# Designing a minibinder against an ArdC family protein

Target, an ArdC family protein from Enterobacteriaceae: GSVEKYASSPFPVNAATGGHYNGVNIMLLWLAAEEKGYRSNRWLTYKQAQAVGGQVRKGESSSLGVIFKPFEKQAEDKSGSKLFDADGKPVMESRVMAKSLYLFNVEQCDSLPESVVGVTAVPLSQEDVDTVSTPVFN

Starting binder, 93 residues: LEEEIREFLKLLKRILRRLVRYLKRREDGDEDEEKEDLREILKELKKAIRKAKRRLKENPDIPPDYREAYRFFIRQFQEFYSELEALLEMAED

The site on the target has a helical part and a strand part. The helical part offers Y6 and the hydrophobic V24, M27, L28 and L31, bordered by the charges of K5, E34 and E35. The strands offer greasy L64, V66, F68 and M97 alongside polar S100 and Y102. The binder lays helices 1 and 3 across both parts.

All structures and binding outcomes here are computed predictions, with no measurements behind them. Each mutant is made from, and compared with, the best design so far, called the parent.

## 1. E2→V/D65→W/E83→F

Predicted affinity following E2→V/D65→W/E83→F turns out lower. In the parent, binder E2 lies against target Y6, binder D65 forms a salt bridge with target K5, and binder E83 rests on target F68. Tryptophan cannot make that bridge, but the mutant has no reliable bound model, so the cause stays open.

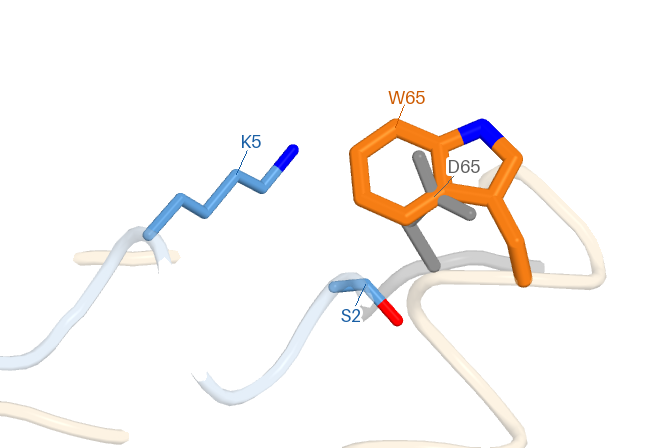
D65→W overlaid on the parent's pose near target S2 and K5, with the old side chain gray, the new one orange and target residues blue. In every panel, a dashed line is a polar contact in that particular model; the discussion ignores those that don't recur across predictions.

## 2. E2→M/Q76→Y/E83→A

Carrying E2→M/Q76→Y/E83→A, the binder is predicted to bind worse than the parent. Binder Q76, in helix 3, sits against target G23 and M27, where a tyrosine may be too bulky. Alanine at 83 would offer target F68 less surface. Both ideas are tentative, since this mutant cannot be placed with confidence either.

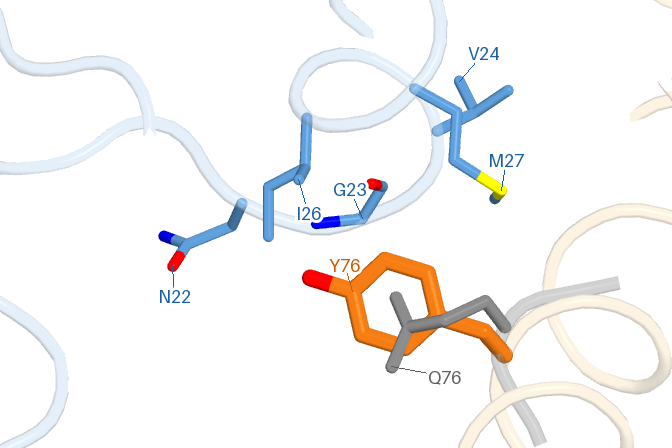
Q76→Y overlaid on the parent's pose, near target G23, V24 and M27.

## 3. L9→F/R26→F/F72→Y

The computed affinity conferred by L9→F/R26→F/F72→Y trails that of the parent. Before the changes, binder L9 meets target Y6, binder R26 grazes target A98, and binder F72 covers target V3. The new rings have no dependable placement, so contacts cannot explain the loss. The starting design remains the parent.

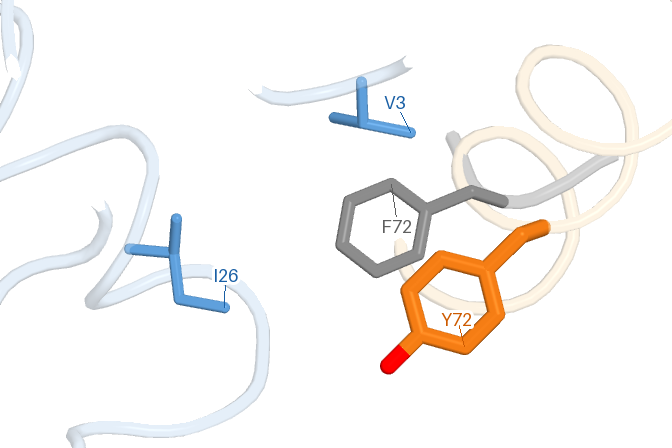
F72→Y overlaid on the parent's pose, beside target V3 and I26.

## 4. M90→S

Modelled affinity following M90→S turns out far higher. Near the end of helix 3, methionine leans on target F71. Serine instead lies against target R95 and hydrogen-bonds to the backbone of target V96, while binder R26 settles onto target A98. A small hydroxyl side chain probably suits this spot because it can approach the strand's backbone closely. This mutant becomes the parent.

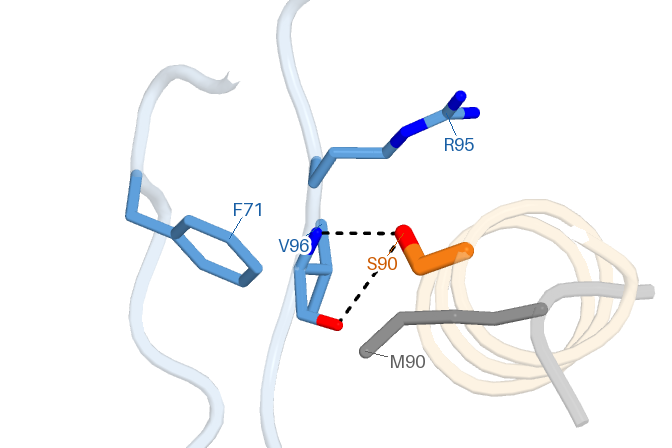
M90→S with target F71, R95 and V96.

## 5. L16→F/L84→Y/A86→F

With L16→F/L84→Y/A86→F, the binder is expected to bind far worse than the parent. Binder F16 adds target V24 to the M27 and L28 that leucine reaches, and positions 84 and 86 keep target F68 and V96. However, binder L19 leaves target L28, and binder L87 leaves target M97 and A98. The added bulk may hold neighbouring side chains off the surface.

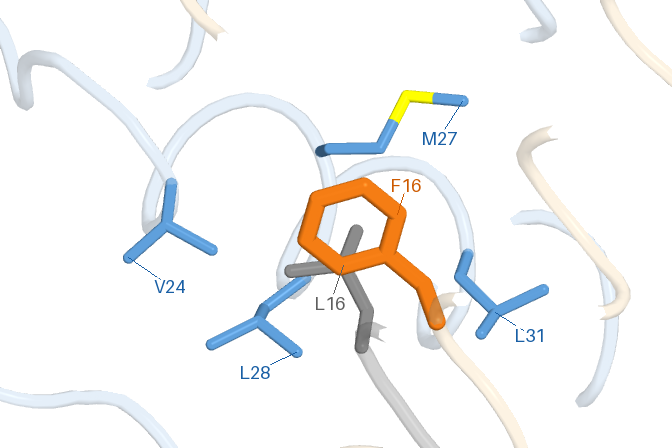
L16→F among target V24, M27, L28 and L31.

## 6. I5→V/K13→R/E27→D/Q76→L

The predicted affinity conferred by I5→V/K13→R/E27→D/Q76→L exceeds that of the parent. Binder V5 stays on target Y6. Binder R13 keeps lysine's contact with target L31 and its salt bridge to target E34, and adds a hydrogen bond to the target Y6 backbone. Binder D27 hydrogen-bonds to target S100 as well as Y102, and binder R26 also bonds to that serine.

At 76, leucine trades a hydrogen bond to the target G23 backbone for nonpolar contact with the same glycine. No single change can be credited, and all are carried forward.

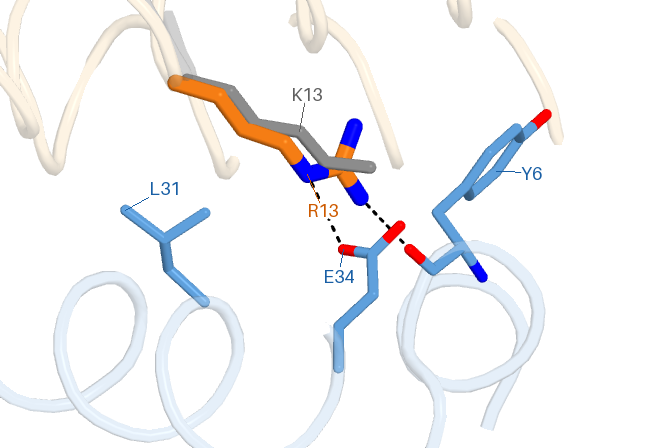
K13→R with target Y6, L31 and E34.

## 7. V20→G/Y66→W/A86→R

Computed affinity after V20→G/Y66→W/A86→R comes out much lower. Glycine at 20 nearly abandons target L64 and may also destabilize helix 1. Binder W66 engages target Y6 more fully than tyrosine does, but binder V5, R6 and R13 lose their hold on that residue. Binder R86 still meets target V96. The losses along helix 1 plausibly outweigh the gains.

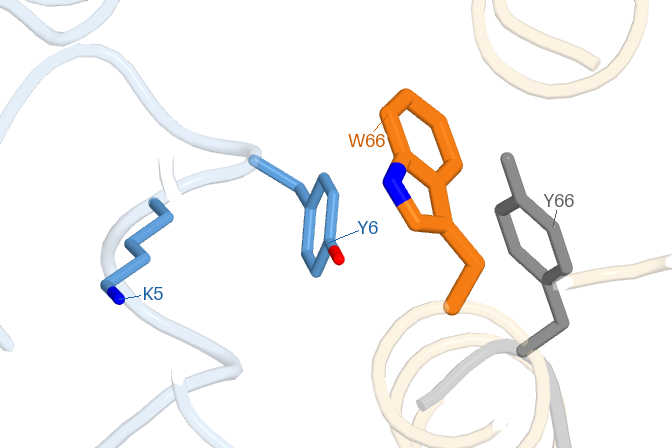
Y66→W beside target K5 and Y6.

## 8. E2→D/L12→M/F72→W

Carrying E2→D/L12→M/F72→W, the binder is predicted to bind better than the parent. Phenylalanine at 72 touches target V3 and F11, and tryptophan extends this to target I26 and F137. Binder D2 sits more firmly on target Y6, while position 12 makes no lasting contact before or after. The larger ring may fill a hydrophobic patch better, although it is not tested alone. This is the new parent.

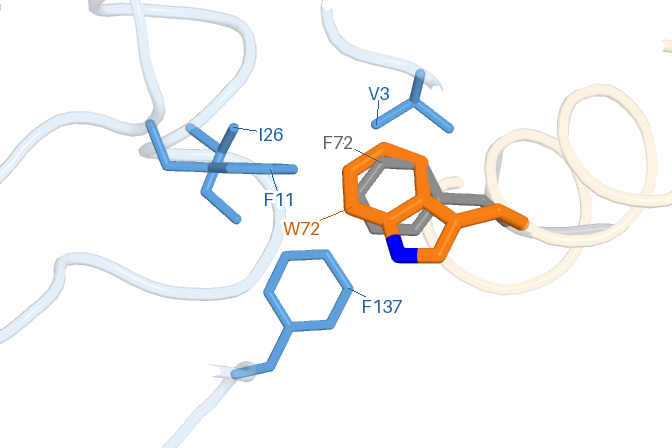
F72→W among target V3, F11, I26 and F137.

## 9. F80→V

The modelled affinity conferred by F80→V falls far below the parent's. In the middle of helix 3, phenylalanine spans target V24 and F68, linking the helical and strand parts of the site. Valine reaches only target V24, and helix 1 loses contacts with target Y6, L28 and L31. This lone change suggests that the ring helps seat the whole binder.

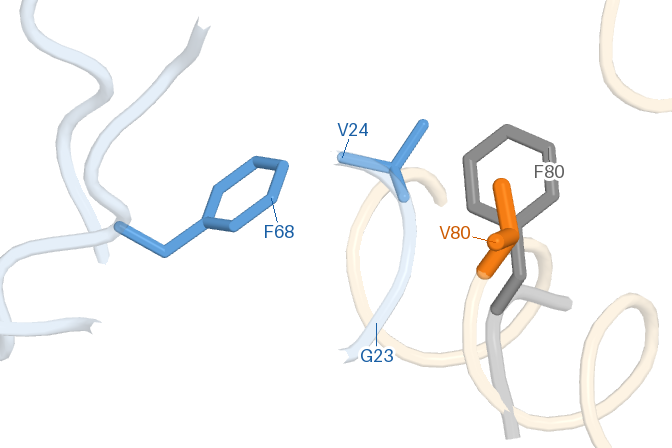
F80→V with target G23, V24 and F68.

## 10. A69→Y/F80→Y/L87→H

Predicted affinity following A69→Y/F80→Y/L87→H turns out far lower. Binder Y69 only skims the target, as alanine does, and binder Y80 retains target V24 and F68. Binder H87 even adds hydrogen bonds to the backbone of target V96 and A98. Binder R6, R26 and Y66 lose contacts, but these do not clearly account for so large a drop. Partly burying polar groups may carry a cost.

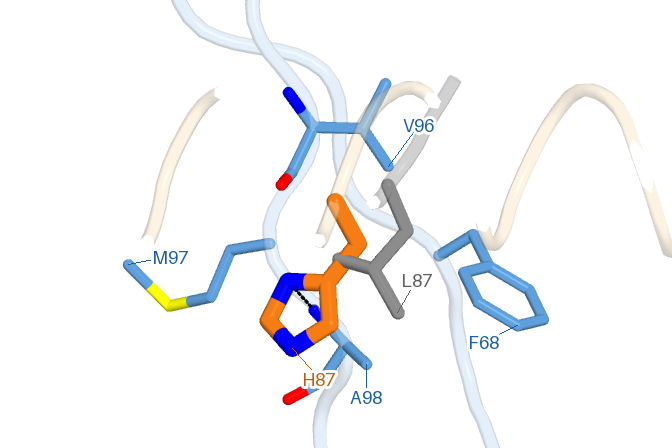
L87→H with target F68, V96, M97 and A98.

## 11. Y66→E/L87→V/E92→D

Bearing Y66→E/L87→V/E92→D, the binder is expected to bind better than the parent. Valine at 87 keeps target M97 and A98 and adds target F68 and V96, so a compact branched side chain may nest better against the strands. Binder E66 gives up tyrosine's contact with target K5, while binder A69 gains target Y6. Loop position 92 has no steady partner either way. The changes pass together into the new parent.

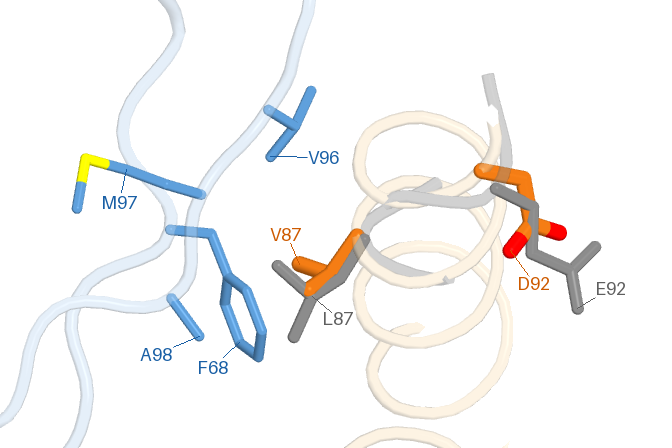
L87→V/E92→D with target F68, V96, M97 and A98.

## 12. R17→W

The computed affinity conferred by R17→W roughly equals that of the parent. In helix 1, arginine rests on target L31 and forms a salt bridge with target E35. Tryptophan lies against both, so its broad surface may make up for the lost charge pair. Binder D2 releases target K5 and Y6, and binder E3 takes up the latter. The parent keeps R17.

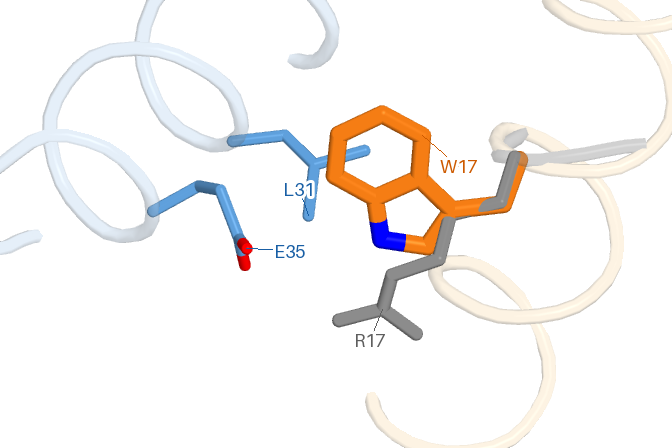
R17→W beside target L31 and E35.

## 13. D2→N/A69→L/L84→A/A86→D

Modelled affinity following D2→N/A69→L/L84→A/A86→D turns out lower. Asparagine at 2 loses aspartate's salt bridge to target K5 and hydrogen bond to target Y6. Binder L69 touches target V3 and Y6, but binder V5, R6 and L9 come away from that tyrosine. Binder A84 scarcely reaches target F68, while binder D86 stays on target V96. Thinner coverage of the target's Y6 and F68 rings is a plausible cause.

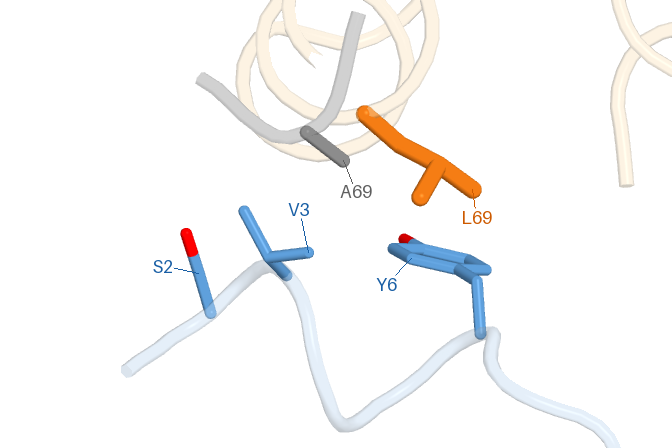
A69→L with target S2, V3 and Y6.

## 14. R13→K/E83→Q/D92→F

Carrying R13→K/E83→Q/D92→F, the binder is predicted to bind much like the parent. Lysine at 13 preserves the contact with target L31 and the bridge to target E34. Glutamine at 83 still lies on target F68, and position 92 remains unengaged. Equivalent contacts probably explain the tie, and the parent is retained.

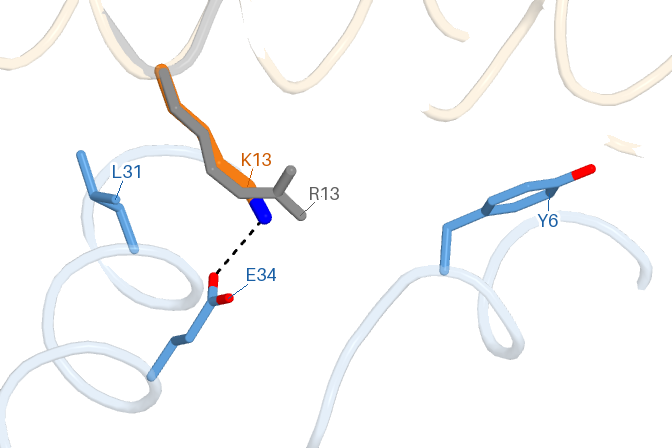
R13→K with target Y6, L31 and E34.

## 15. R17→E/F73→Q/L76→M

The expected affinity conferred by R17→E/F73→Q/L76→M trails the parent's by a wide margin. Binder E17 leaves target L31 and E35, perhaps repelled by the latter's like charge. Binder Q73 keeps target M27 but loses target V3 and Y6, which the phenylalanine ring covers. Binder M76 retains target G23 and M27. The binder shifts on the site, and both the charge reversal and the missing ring may contribute.

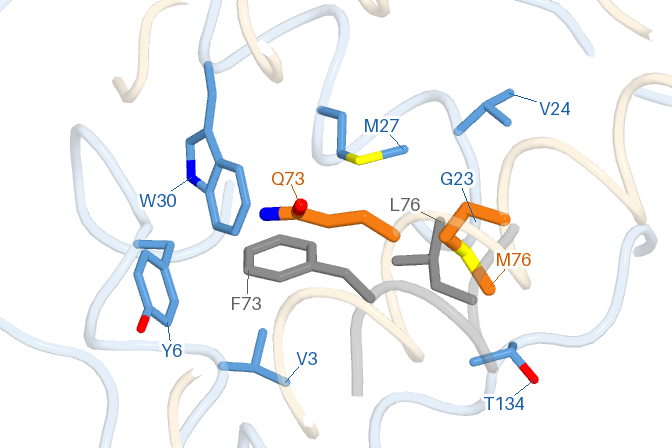
F73→Q/L76→M with target residues including V3, Y6, G23 and M27.

## 16. R26→Y/E68→R/F80→Y

Predicted affinity after R26→Y/E68→R/F80→Y comes out lower. Tyrosine at 26 forfeits arginine's hydrogen bonds to target S100 and the target A98 backbone, and binder D27 also loses that serine. Position 68 gives up a faint contact with target S2. Binder Y80 again keeps target V24 and F68. The broken polar network is a likely cause, though the added hydroxyl at 80 may also matter.

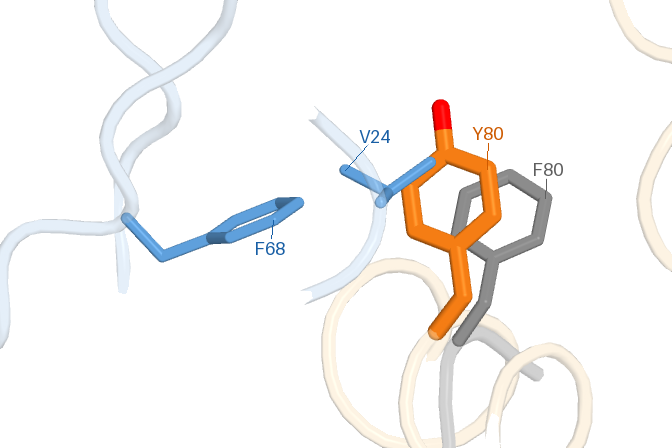
F80→Y with target V24 and F68.

## 17. W72→V/F77→W/A86→I

With W72→V/F77→W/A86→I, the binder is modelled to bind far worse than the parent. Valine at 72 loses target V3, F11 and I26. The larger residues at 77 and 86 merely keep target M27 and V96. The binder moves, and its D2 and V5 lose target Y6. Vacating the hydrophobic patch while adding bulk elsewhere may unseat helix 3.

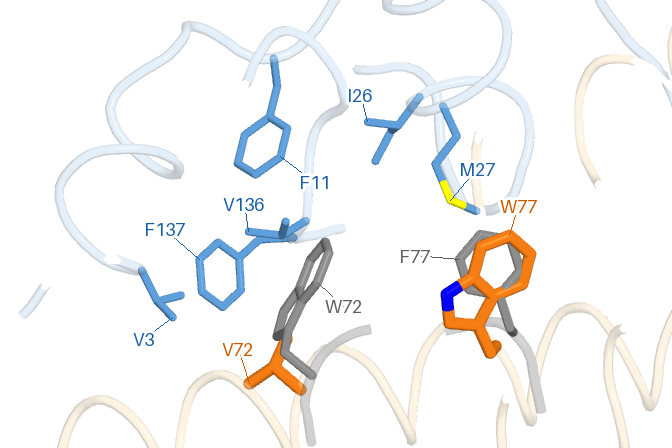
W72→V/F77→W with target residues including V3, F11, I26 and M27.

## 18. D2→E/V20→K/W72→F/F80→V

The computed affinity conferred by D2→E/V20→K/W72→F/F80→V trails that of the parent. Binder E2 loses target K5 and Y6, while binder K20 still touches target L64. Binder F72 meets target F11 and W30 but misses V3 and I26, and binder V80 again fails to reach target F68. The binder repositions and finds new contacts with target M27 and E35, which may be why the drop is milder than for F80→V alone. The parent stands.

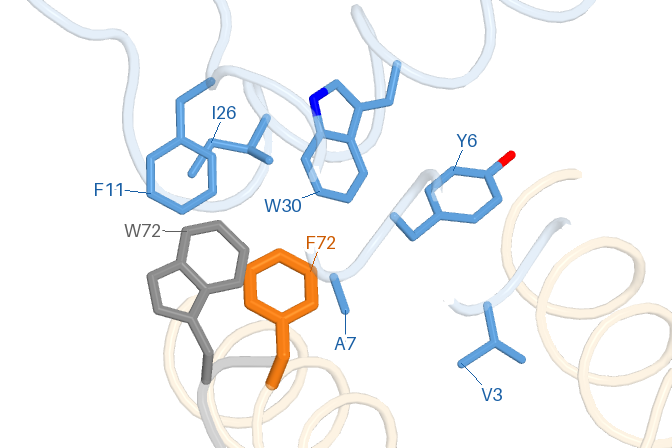
W72→F with target residues including V3, F11, I26 and W30.

## The final design and what the target wants

The best design is mutant 11: LDEEVREFLKLMRRILRRLVRYLKRRDDGDEDEEKEDLREILKELKKAIRKAKRRLKENPDIPPDEREAYRWFIRLFQEFYSELEAVLESADD

It accumulates the changes of mutants 4, 6, 8 and 11. Its interface is modelled with confidence, and it is predicted to bind far better than the starting design.

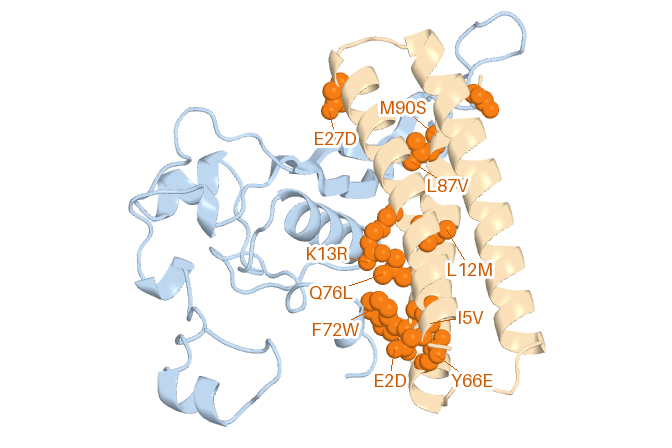
The final complex, with the target pale blue, the binder pale orange and side chains that differ from the start as orange spheres.

The predictions favor a hydrophobic centre on binder helix 3. The firmest evidence is for phenylalanine at 80, spanning target V24 and F68. Combined changes also support tryptophan at 72 against target V3, F11 and I26, and phenylalanine at 73 against target V3, Y6 and M27. Binder L16, L76 and F77 complete the cover of target M27.

Along the target's strands, they favor leucine at binder position 84, compact residues at 86 and 87, and especially serine at 90, which reaches the target V96 backbone. On helix 1, the favored design has aspartate at 2 for target K5 and Y6, aliphatic residues at 5 and 9 on that tyrosine, and others at 20 and 23 on target L64. Binder R26 and D27 supply hydrogen bonds around target S100. Either arginine or lysine serves at 13, opposite target E34, and position 17 accepts arginine or tryptophan.

The predictions argue most directly against shrinking binder F80 to valine. Less certainly, because these changes come in groups, they disfavor tyrosine at 80, removing the rings at 72 or 73, glycine at 20, an acid at 17, and extra bulk at 16, 69, 77, 84 or 86.